Fitting a nanobody to a charged surface of nucleoid-associated protein A2290_00525

How does a protein take hold of a surface that water already suits so well? Our target, the nucleoid-associated protein A2290_00525 from Saganbacteria, offers a site where helices meet strands and where acidic and basic side chains lie close together. Any charged group that a binder buries gives up some of its water, and the interface has to offer something in return.

Here is the target: MVFGNLGNMGNMMKQAMEMQKNLKRIKDELKHARYDSEEGGVSVVVNGDMEIQEIKIPTGIDERRLEDTVKKAVNKALKKAKDDAAGKLKNITGGMSIPGLT

And here is the starting binder, a nanobody of 125 residues: QVQLVETGGGLVQTGGSLRLSCKASGRTDYINNYGWFRQAPGKERDFVAKIRRVRGITTYADSVKGRFTISRDNASNMVYLLMNNLKPEDTAVYYCAAATGYYDDDNAAENYGYWGQGTQVTVSS

The two are predicted to dock like this:
Amino acid sequence: MVFGNLGNMGNMMKQAMEMQKNLKRIKDELKHARYDSEEGGVSVVVNGDMEIQEIKIPTGIDERRLEDTVKKAVNKALKKAKDDAAGKLKNITGGMSIPGLT
Amino acid sequence: QVQLVETGGGLVQTGGSLRLSCKASGRTDYINNYGWFRQAPGKERDFVAKIRRVRGITTYADSVKGRFTISRDNASNMVYLLMNNLKPEDTAVYYCAAATGYYDDDNAAENYGYWGQGTQVTVSS
């Protein structure tokens, strides 16, 4: 019984170090990740820090619907970014939710 | 959930052409990045090409530039890899892959969360 415990502690330490490495990698990847959306010809790009990187509005778009279309495109891109971050973190934590990240 | 199924592999002679197809199903509106990878026997999985779903921007591995074309049909949720001027070194299992995020300068397989089962391409001399 005593001899088995040293092997388990070594494996748990190795797993913890890999998780920390993976979390740092994912944080860096999200900063550089791009999430695109398109609504009514308007397209939006955001990153994993929830910052808008680009908005493209085509010429000739219906001005009466422009504000709503832009809002929809932005929210869609942000939802993609949030969902992707949550999914990556769940895979690392074994399904545990982390406050402020979900 | 996204499911990917590749078709179109086969045997072709050097200099020939093939078009691989990847049918995406499920929550495909969630995907912003489709890629093709390949794995030759005894080698690691190598990046071939990727396409950004909304922007349509494409990136290719240097070894396939000018010969391969990745494209997408929005209506059918199909991703294609047109391979021209095939060489014996293109022999591999080709995999379709998908991800929510698109990383301009990072083509690593680890960026892709969804994978097909692969289709064999064999280029004979």

Residues are numbered sequentially along each chain, with no antibody numbering scheme. At each step a script makes one or more substitutions in the binding loops, CDR1, CDR2 and CDR3, of the running best, and we compare the two designs. Every structure and outcome here is a computed view of the interface, and none comes from the bench.

We begin in CDR2 with V54F, at a valine that rests against the target's Asp36 and Ser37. For binding to the target, V54F is predicted to be about neutral. The phenylalanine keeps those neighbours and reaches target Glu38, but binder Asn32 loses a hydrogen bond to the backbone of target Arg34, and binder Tyr103 leaves target Glu29. Gains and losses may cancel, and we keep the starting design.

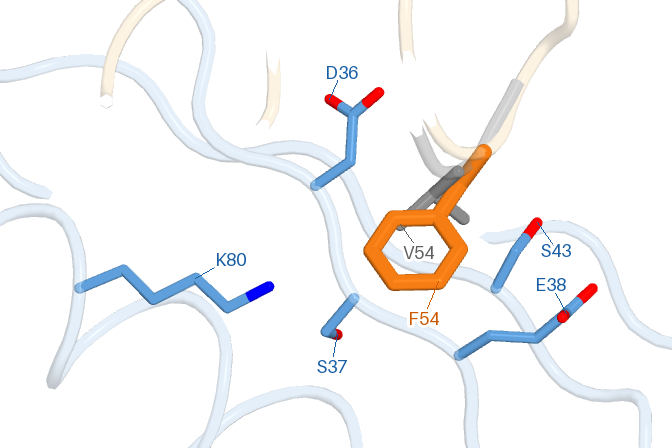
V54F is shown near target Asp36, Ser37 and Glu38, with the old side chain gray, the new one orange and the target's residues blue. Only one of the repeated predictions is pictured each time, with dashes for its possible hydrogen bonds; only those that persist from model to model count as bonds in the text.

Next comes G101E/Y103N/D104Y in CDR3. Binder Tyr103 lies against target Glu29, His32 and Ala33, Gly101 grazes target Arg34, Tyr35 and Asp84, and Asp104 just reaches that same arginine. The predicted outcome for binding is a decline. The variant cannot be placed reliably on the target. Losing the aromatic ring could be responsible, as could bringing a carboxylate near target Asp84.

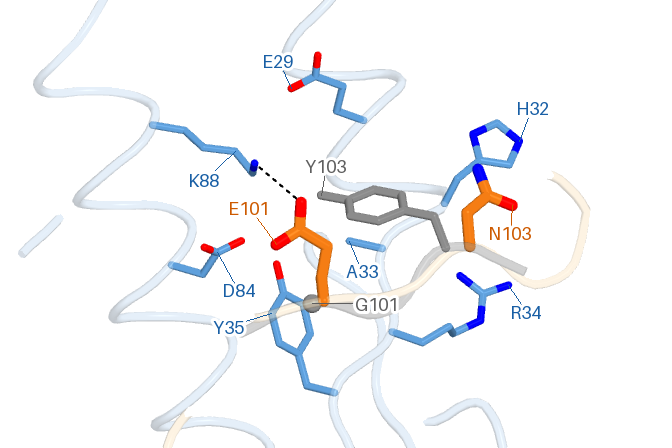
G101E and Y103N are shown with target Glu29, His32, Tyr35 and Asp84.

Now take Y30R/Y102T. In CDR1, Tyr30 leans on target Asp83, while in CDR3, Tyr102 pairs backbone to backbone with target Arg34. Swap these in and the nanobody ends up a weaker binder in the prediction. No dependable complex emerges. Both substitutions remove broad rings that may help seat the loops, but we cannot separate their effects.

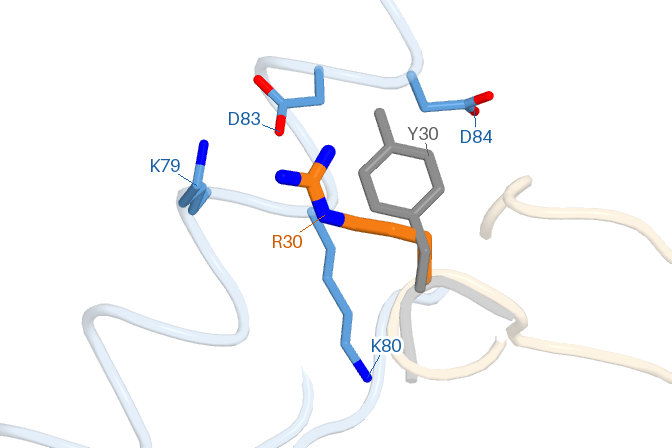
Y30R is shown near target Lys80 and Asp83, with the variant laid onto the earlier design's pose.

The following step is R55G/N111Y. Arg55 of CDR2 hydrogen bonds to target Ser43 and forms a salt bridge with target Glu54, while Asn111 of CDR3 only brushes target Lys88. Should the binder carry this pair, its affinity is expected to fall. Its position on the target becomes uncertain. The missing salt bridge is a natural suspect, though the new tyrosine may contribute.

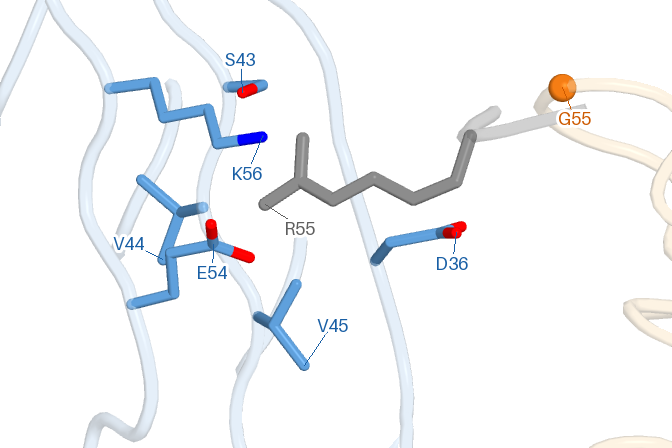
R55G is shown beside target Ser43, Glu54 and Lys56.

With Y103D/D104S we replace the binder tyrosine that covers target Glu29, His32 and Ala33, along with the aspartate at the edge of target Arg34. For binding, the pair is computed to be detrimental. There is no trustworthy structure to inspect, but an acid in place of a ring would plausibly be repelled by target Glu29. The starting design is still the running best.

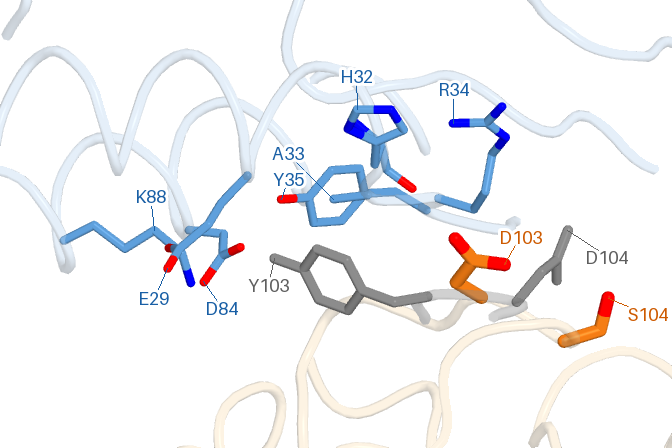
Y103D/D104S is shown with target Glu29, His32, Ala33 and Arg34.

A single substitution is now made, V54I, at the binder valine over target Asp36 and Ser37. The predicted outcome is a large improvement, and this becomes the running best. Isoleucine touches the same residues. Elsewhere, binder Tyr30 settles against target Lys80, and target Asp36 gains a hydrogen bond from binder Asn32 while losing its packing with binder Arg52. Perhaps a slightly larger branched side chain fits this strand better than valine or a flat ring does, though the contacts hardly explain so large an effect.

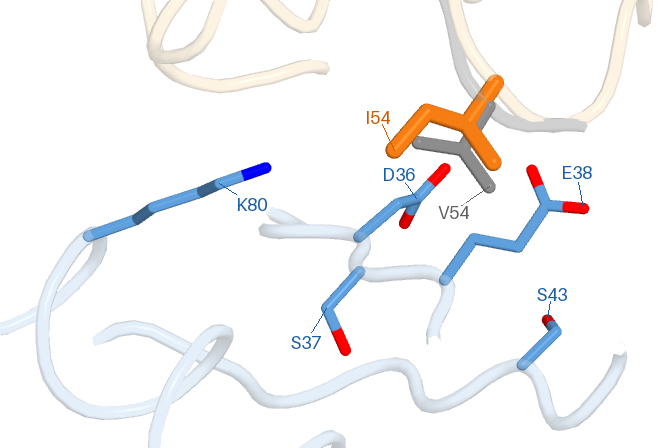
V54I is shown against target Asp36, Ser37 and Glu38.

Turn to CDR1 and Y30N/N32K. Binder Tyr30 now hydrogen bonds to target Lys79 and Asp83 and lies along target Lys80. Binder Asn32 bonds to target Asp36 and the backbone of target Arg34. Swap in this pair and the modelled binder ends up far weaker, with no well-defined placement. Asparagine may be too short to stand in for the tyrosine, and lysine too long for the space at position 32.

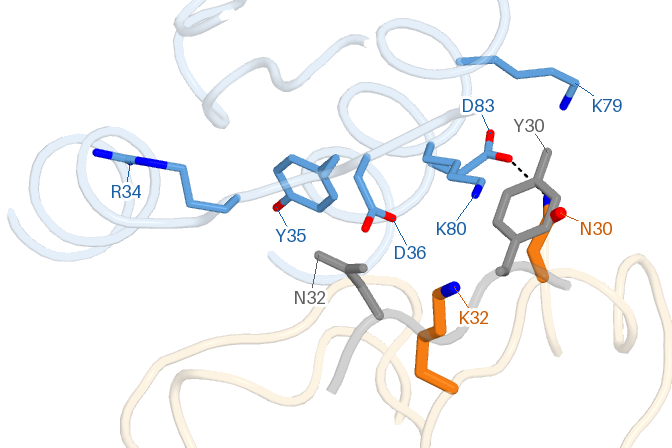
Y30N/N32K is shown with target Arg34, Asp36, Lys79, Lys80 and Asp83.

Consider D29E/R55Q. Binder Asp29 uses its backbone to hydrogen bond with target Lys80, and binder Arg55 engages target Ser43, Glu54 and Lys56. Should the binder carry both substitutions, its predicted affinity falls steeply. The complex is too uncertain to read. Glutamine cannot form the salt bridge to target Glu54, which seems a likelier cause than lengthening an acid that binds through its backbone.

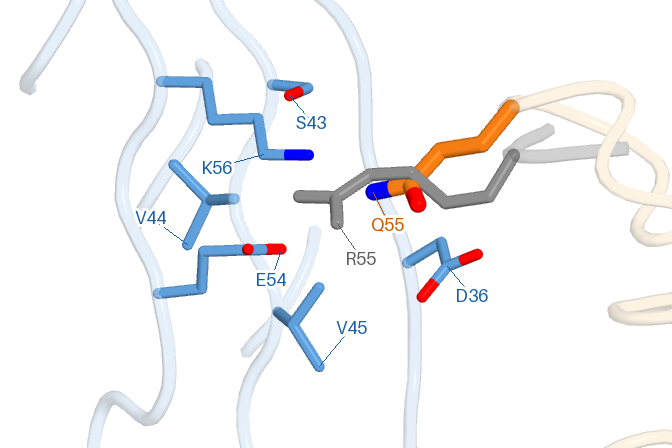
R55Q is shown near target Ser43, Glu54 and Lys56.

Y30E changes only the binder tyrosine that meets target Lys79, Lys80 and Asp83. For binding, this substitution is predicted to be detrimental. The glutamate finds no lasting partner, even with lysines nearby. The tyrosine's contacts are given up with nothing in return, and target Asp83 may push the new charge away.

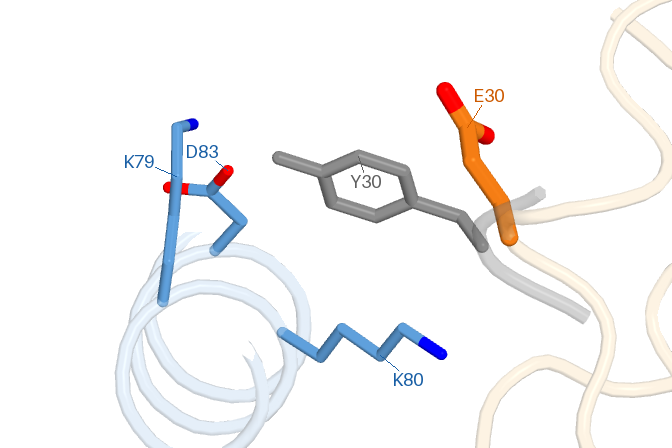
Y30E is shown with target Lys79, Lys80 and Asp83.

The next change is D29S/Y103I, at the binder aspartate whose backbone meets target Lys80 and the tyrosine that spans target Glu29, His32 and Ala33. The computed outcome is a decline. Serine preserves the backbone bond, but isoleucine reaches only target His32. Contacts also rearrange around binder Asn32 and Thr100, the latter trading its packing for a hydrogen bond to target Asp84. The smaller footprint at position 103 is a plausible cause, and we stay with the V54I design.

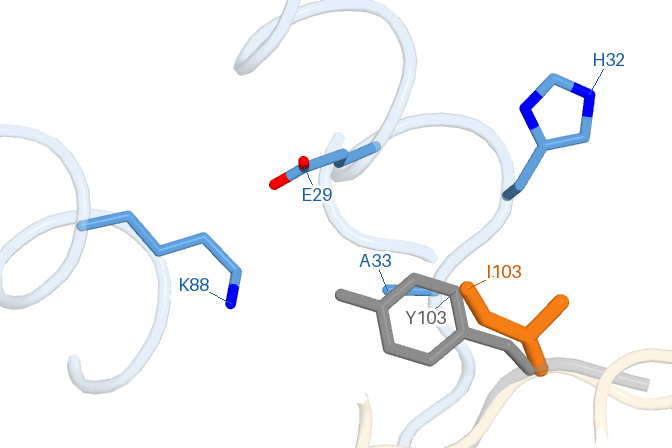
Y103I is shown beside target Glu29, His32 and Ala33.

Now N32S/N33I/T100S. Binder Asn32 bonds to target Arg34 and Asp36, its neighbour Asn33 has no persistent target contact, and Thr100 of CDR3 sits against target Tyr35 and Asp84. Swap these in and we have a stronger predicted binder, so all three are carried forward. Binder Ser32 hydrogen bonds to the backbone of target Asp36, and binder Ser100 to target Asp84. Binder Ile54 extends to target Glu38, while binder Tyr102 adds packing against target Arg34 and a hydrogen bond to target Asp36. Smaller polar side chains may let the loops settle closer, although no single substitution can claim the gain.

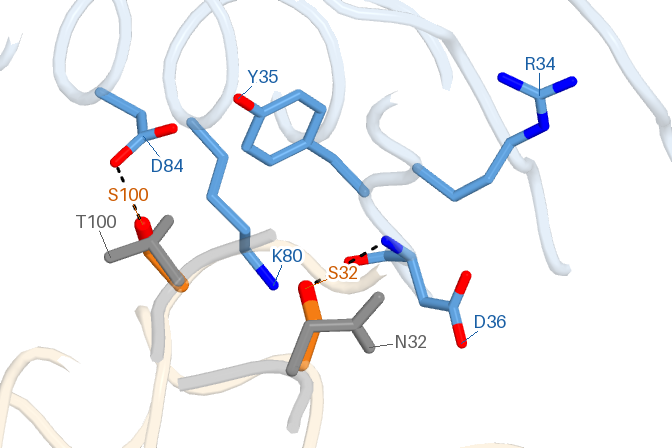
T100S and N32S are shown with target Tyr35, Asp36, Lys80 and Asp84.

In CDR3 we try G101S/Y102N. Binder Gly101 skims target Arg34 and Tyr35, and binder Tyr102 supplements its backbone pairing with contacts to target Arg34 and Asp36. Should the binder carry these substitutions, its affinity is expected to drop sharply. The serine does meet target Tyr35, but the asparagine retains only the backbone pairing, and binder Ser32 loses its bond to target Asp36. This suggests that the side chain at 102 matters as well as the backbone.

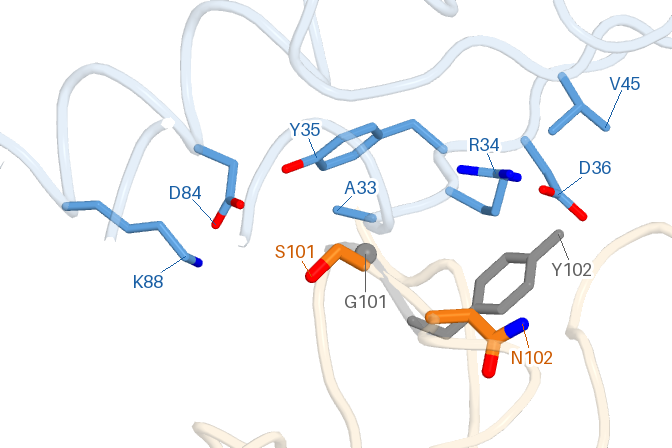
Y102N and G101S are shown along target Arg34, Tyr35 and Asp36.

Y30Q/I54W/Y102D involves every loop. It replaces the tyrosine on target Lys79, Lys80 and Asp83, the isoleucine on target Asp36 through Glu38, and the tyrosine on target Arg34 and Asp36. For binding, the combination is predicted to be severely detrimental. No credible arrangement is found. Tryptophan may be too bulky, and the new aspartate may repel target Asp36, but the causes are entangled.

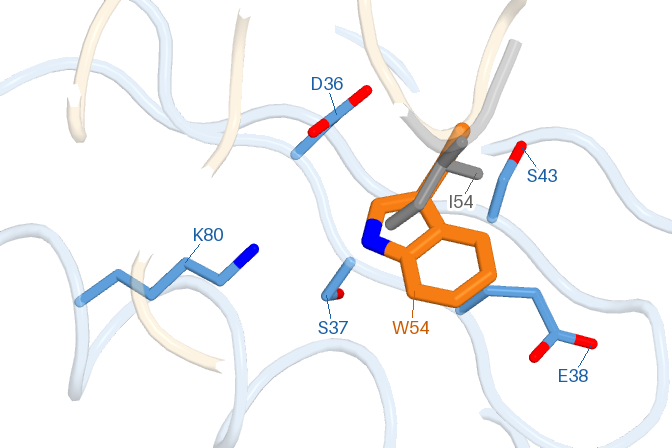
I54W is shown with target Asp36, Ser37 and Glu38.

D29K/I31D/R53E rearranges the charges around target Lys80. That lysine bonds to the backbone of binder Asp29, lightly touches binder Ile31, and sits near the like charge of binder Arg53. The modelled outcome is a large decline. The backbone bond passes to binder Asp31, and binder Glu53 ends up grazing the target's acidic Asp36 and Glu38. Binder Arg27 gains a salt bridge to target Asp83, but binder Tyr30 lets go of target Lys80 and Asp83. Removing one repulsion may have created another while unsettling CDR1.

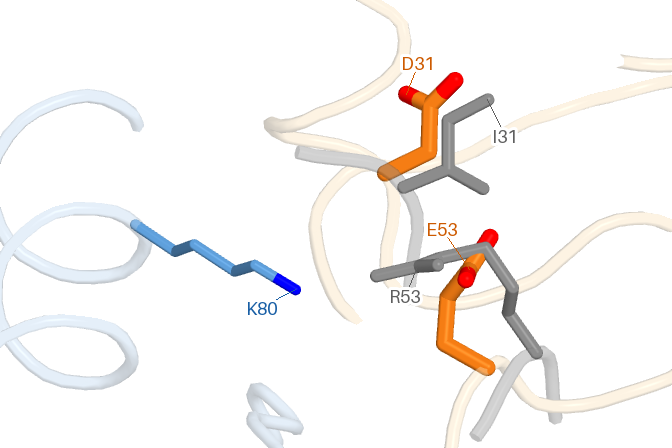
R53E and I31D are shown with target Lys80.

E110D shortens a CDR3 glutamate that has no regular partner on the target. Swap it in and the nanobody is predicted to bind much like the running best. The aspartate makes no stable contact either, as seems reasonable for a conservative change outside the interface. It is not carried forward.

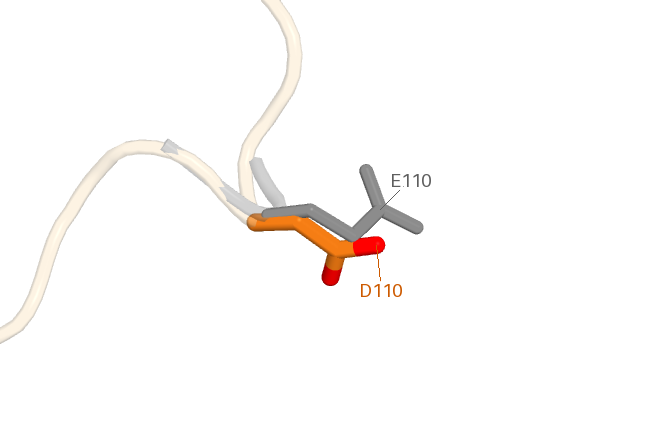
E110D is shown with no target residue close enough to be drawn.

Then comes Y30L/G101I. Binder Tyr30 hydrogen bonds to target Lys79 and Asp83 and rests on target Lys80, whereas binder Gly101 scarcely reaches target Arg34 and Tyr35. Should the binder carry this pair, its computed affinity rises, and we have a new running best. The isoleucine presses against target Tyr35, while the leucine only brushes target Lys80. Binder Ser32 trades its bond to the target backbone for bonds to target Asp36 and Lys80, binder Asp29 releases that lysine, and binder Arg52 moves its salt bridge from target Asp36 to Glu54. Covering an aromatic ring with hydrocarbon may outweigh the contacts lost at position 30, but neither substitution is tested alone.

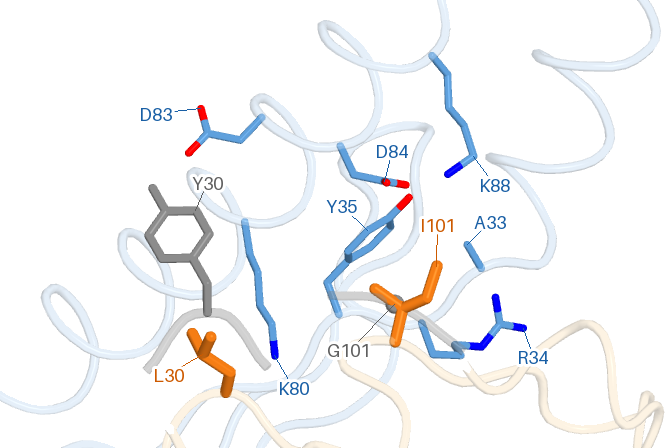
G101I and Y30L are shown with target Tyr35, Lys80 and Asp83.

I54D/I101F alters the binder isoleucine over target Asp36, Ser37 and Glu38 and the one on target Tyr35. For binding, it is predicted to be strongly detrimental. The whole binder shifts. The phenylalanine still meets target Tyr35, but the aspartate hardly touches its strand, binder Ser100 loses a backbone bond to target Lys80, and binder Tyr103 parts from target Glu29. Repulsion among acids is a likely factor, and the larger ring may add strain.

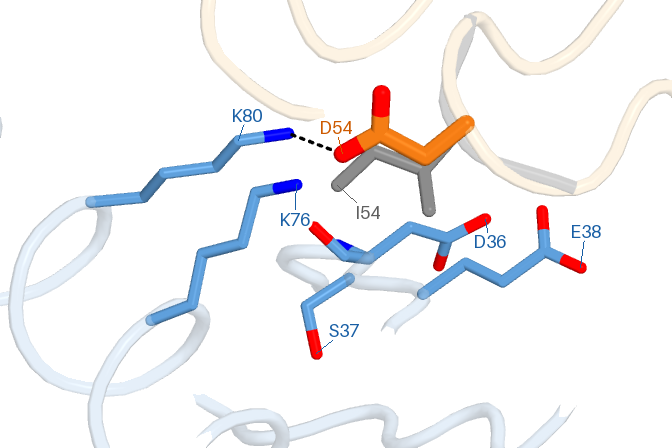
I54D is shown near target Asp36, Ser37 and Glu38, with the old binder laid onto the new pose.

Another change is made in CDR3, S100Y/Y102L. The serine's backbone bonds to target Lys80, and the tyrosine lies across target Arg34 and Asp36. The expected outcome for binding is a decline. Both new residues preserve those contacts, and binder Leu30 and Ile101 even gain some. However, binder Arg52 loses its salt bridge to target Glu54, and binder Tyr103 loses target Glu29, so the cost may be indirect.

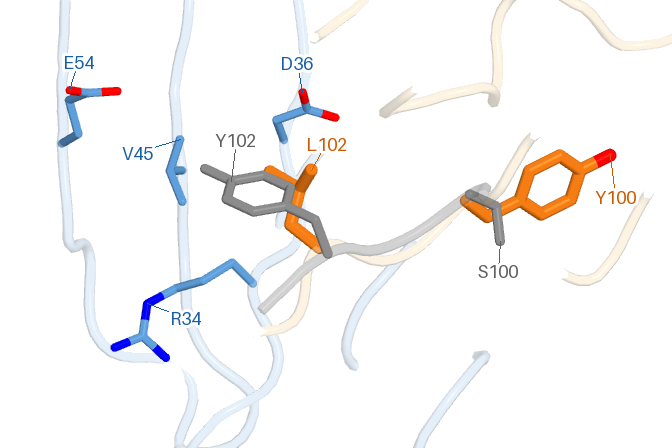
Y102L and S100Y are shown with target Arg34, Asp36, Val45 and Glu54.

R55Y replaces the CDR2 arginine that pairs with target Glu54 and runs alongside target Lys56. Swap it in and the binder ends up weaker in the prediction. The tyrosine spreads over target Ser43, Val45, Glu54 and Lys56 and hydrogen bonds to that serine's backbone. Wider contact apparently does not repay the lost salt bridge, a reading that also fits the glycine and glutamine variants.

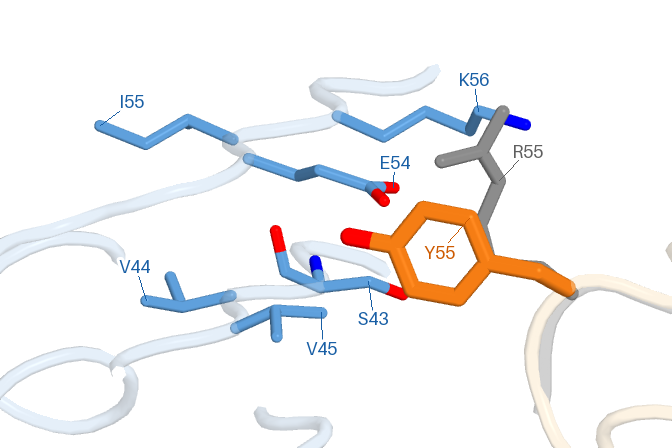
R55Y is shown against target Ser43, Val45, Glu54 and Lys56.

The best design overall therefore carries Y30L/N32S/N33I/V54I/T100S/G101I, and it is predicted to bind far better than the start, with a confidently modelled interface. Its sequence is: QVQLVETGGGLVQTGGSLRLSCKASGRTDLISIYGWFRQAPGKERDFVAKIRRIRGITTYADSVKGRFTISRDNASNMVYLLMNNLKPEDTAVYYCAAASIYYDDDNAAENYGYWGQGTQVTVSS

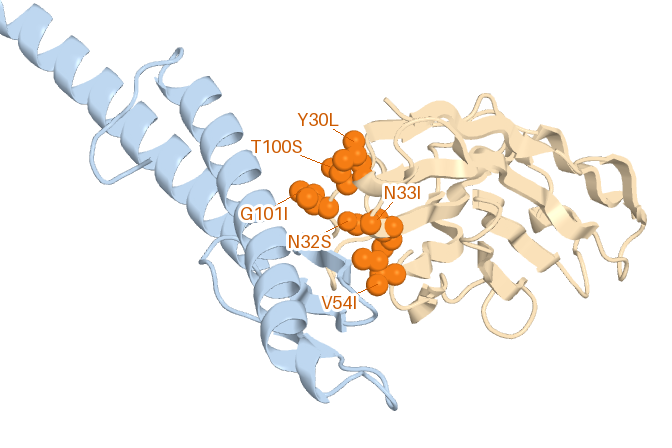
The whole final complex is shown with the target pale blue, the binder pale orange and the side chains that differ from the start as orange spheres.

So what does this target want from a binder? The predictions favor close coverage of the target stretch from Arg34 to Glu38. The clearest preference is for isoleucine at binder position 54, where phenylalanine offers no gain over valine. Binder Ile101 covers target Tyr35, Tyr102 combines backbone pairing with packing on target Arg34 and Asp36, and Tyr103 lays its ring over target Glu29, His32 and Ala33. Small polar serines appear to suit binder positions 32 and 100. Apart from position 54, these preferences come from combined substitutions and are less certain.

The predictions also favor charges with a definite partner: binder Arg55 and Arg52 with target Glu54, and binder Asp104 with target Arg34. They argue against removing the charge at binder position 55, against giving up the rings at 102 and 103, and against acids at 30, 54, 102 or 103, all of which face target carboxylates. On this highly charged surface, the favored binder combines well-fitted branched and aromatic side chains with salt bridges at the edges.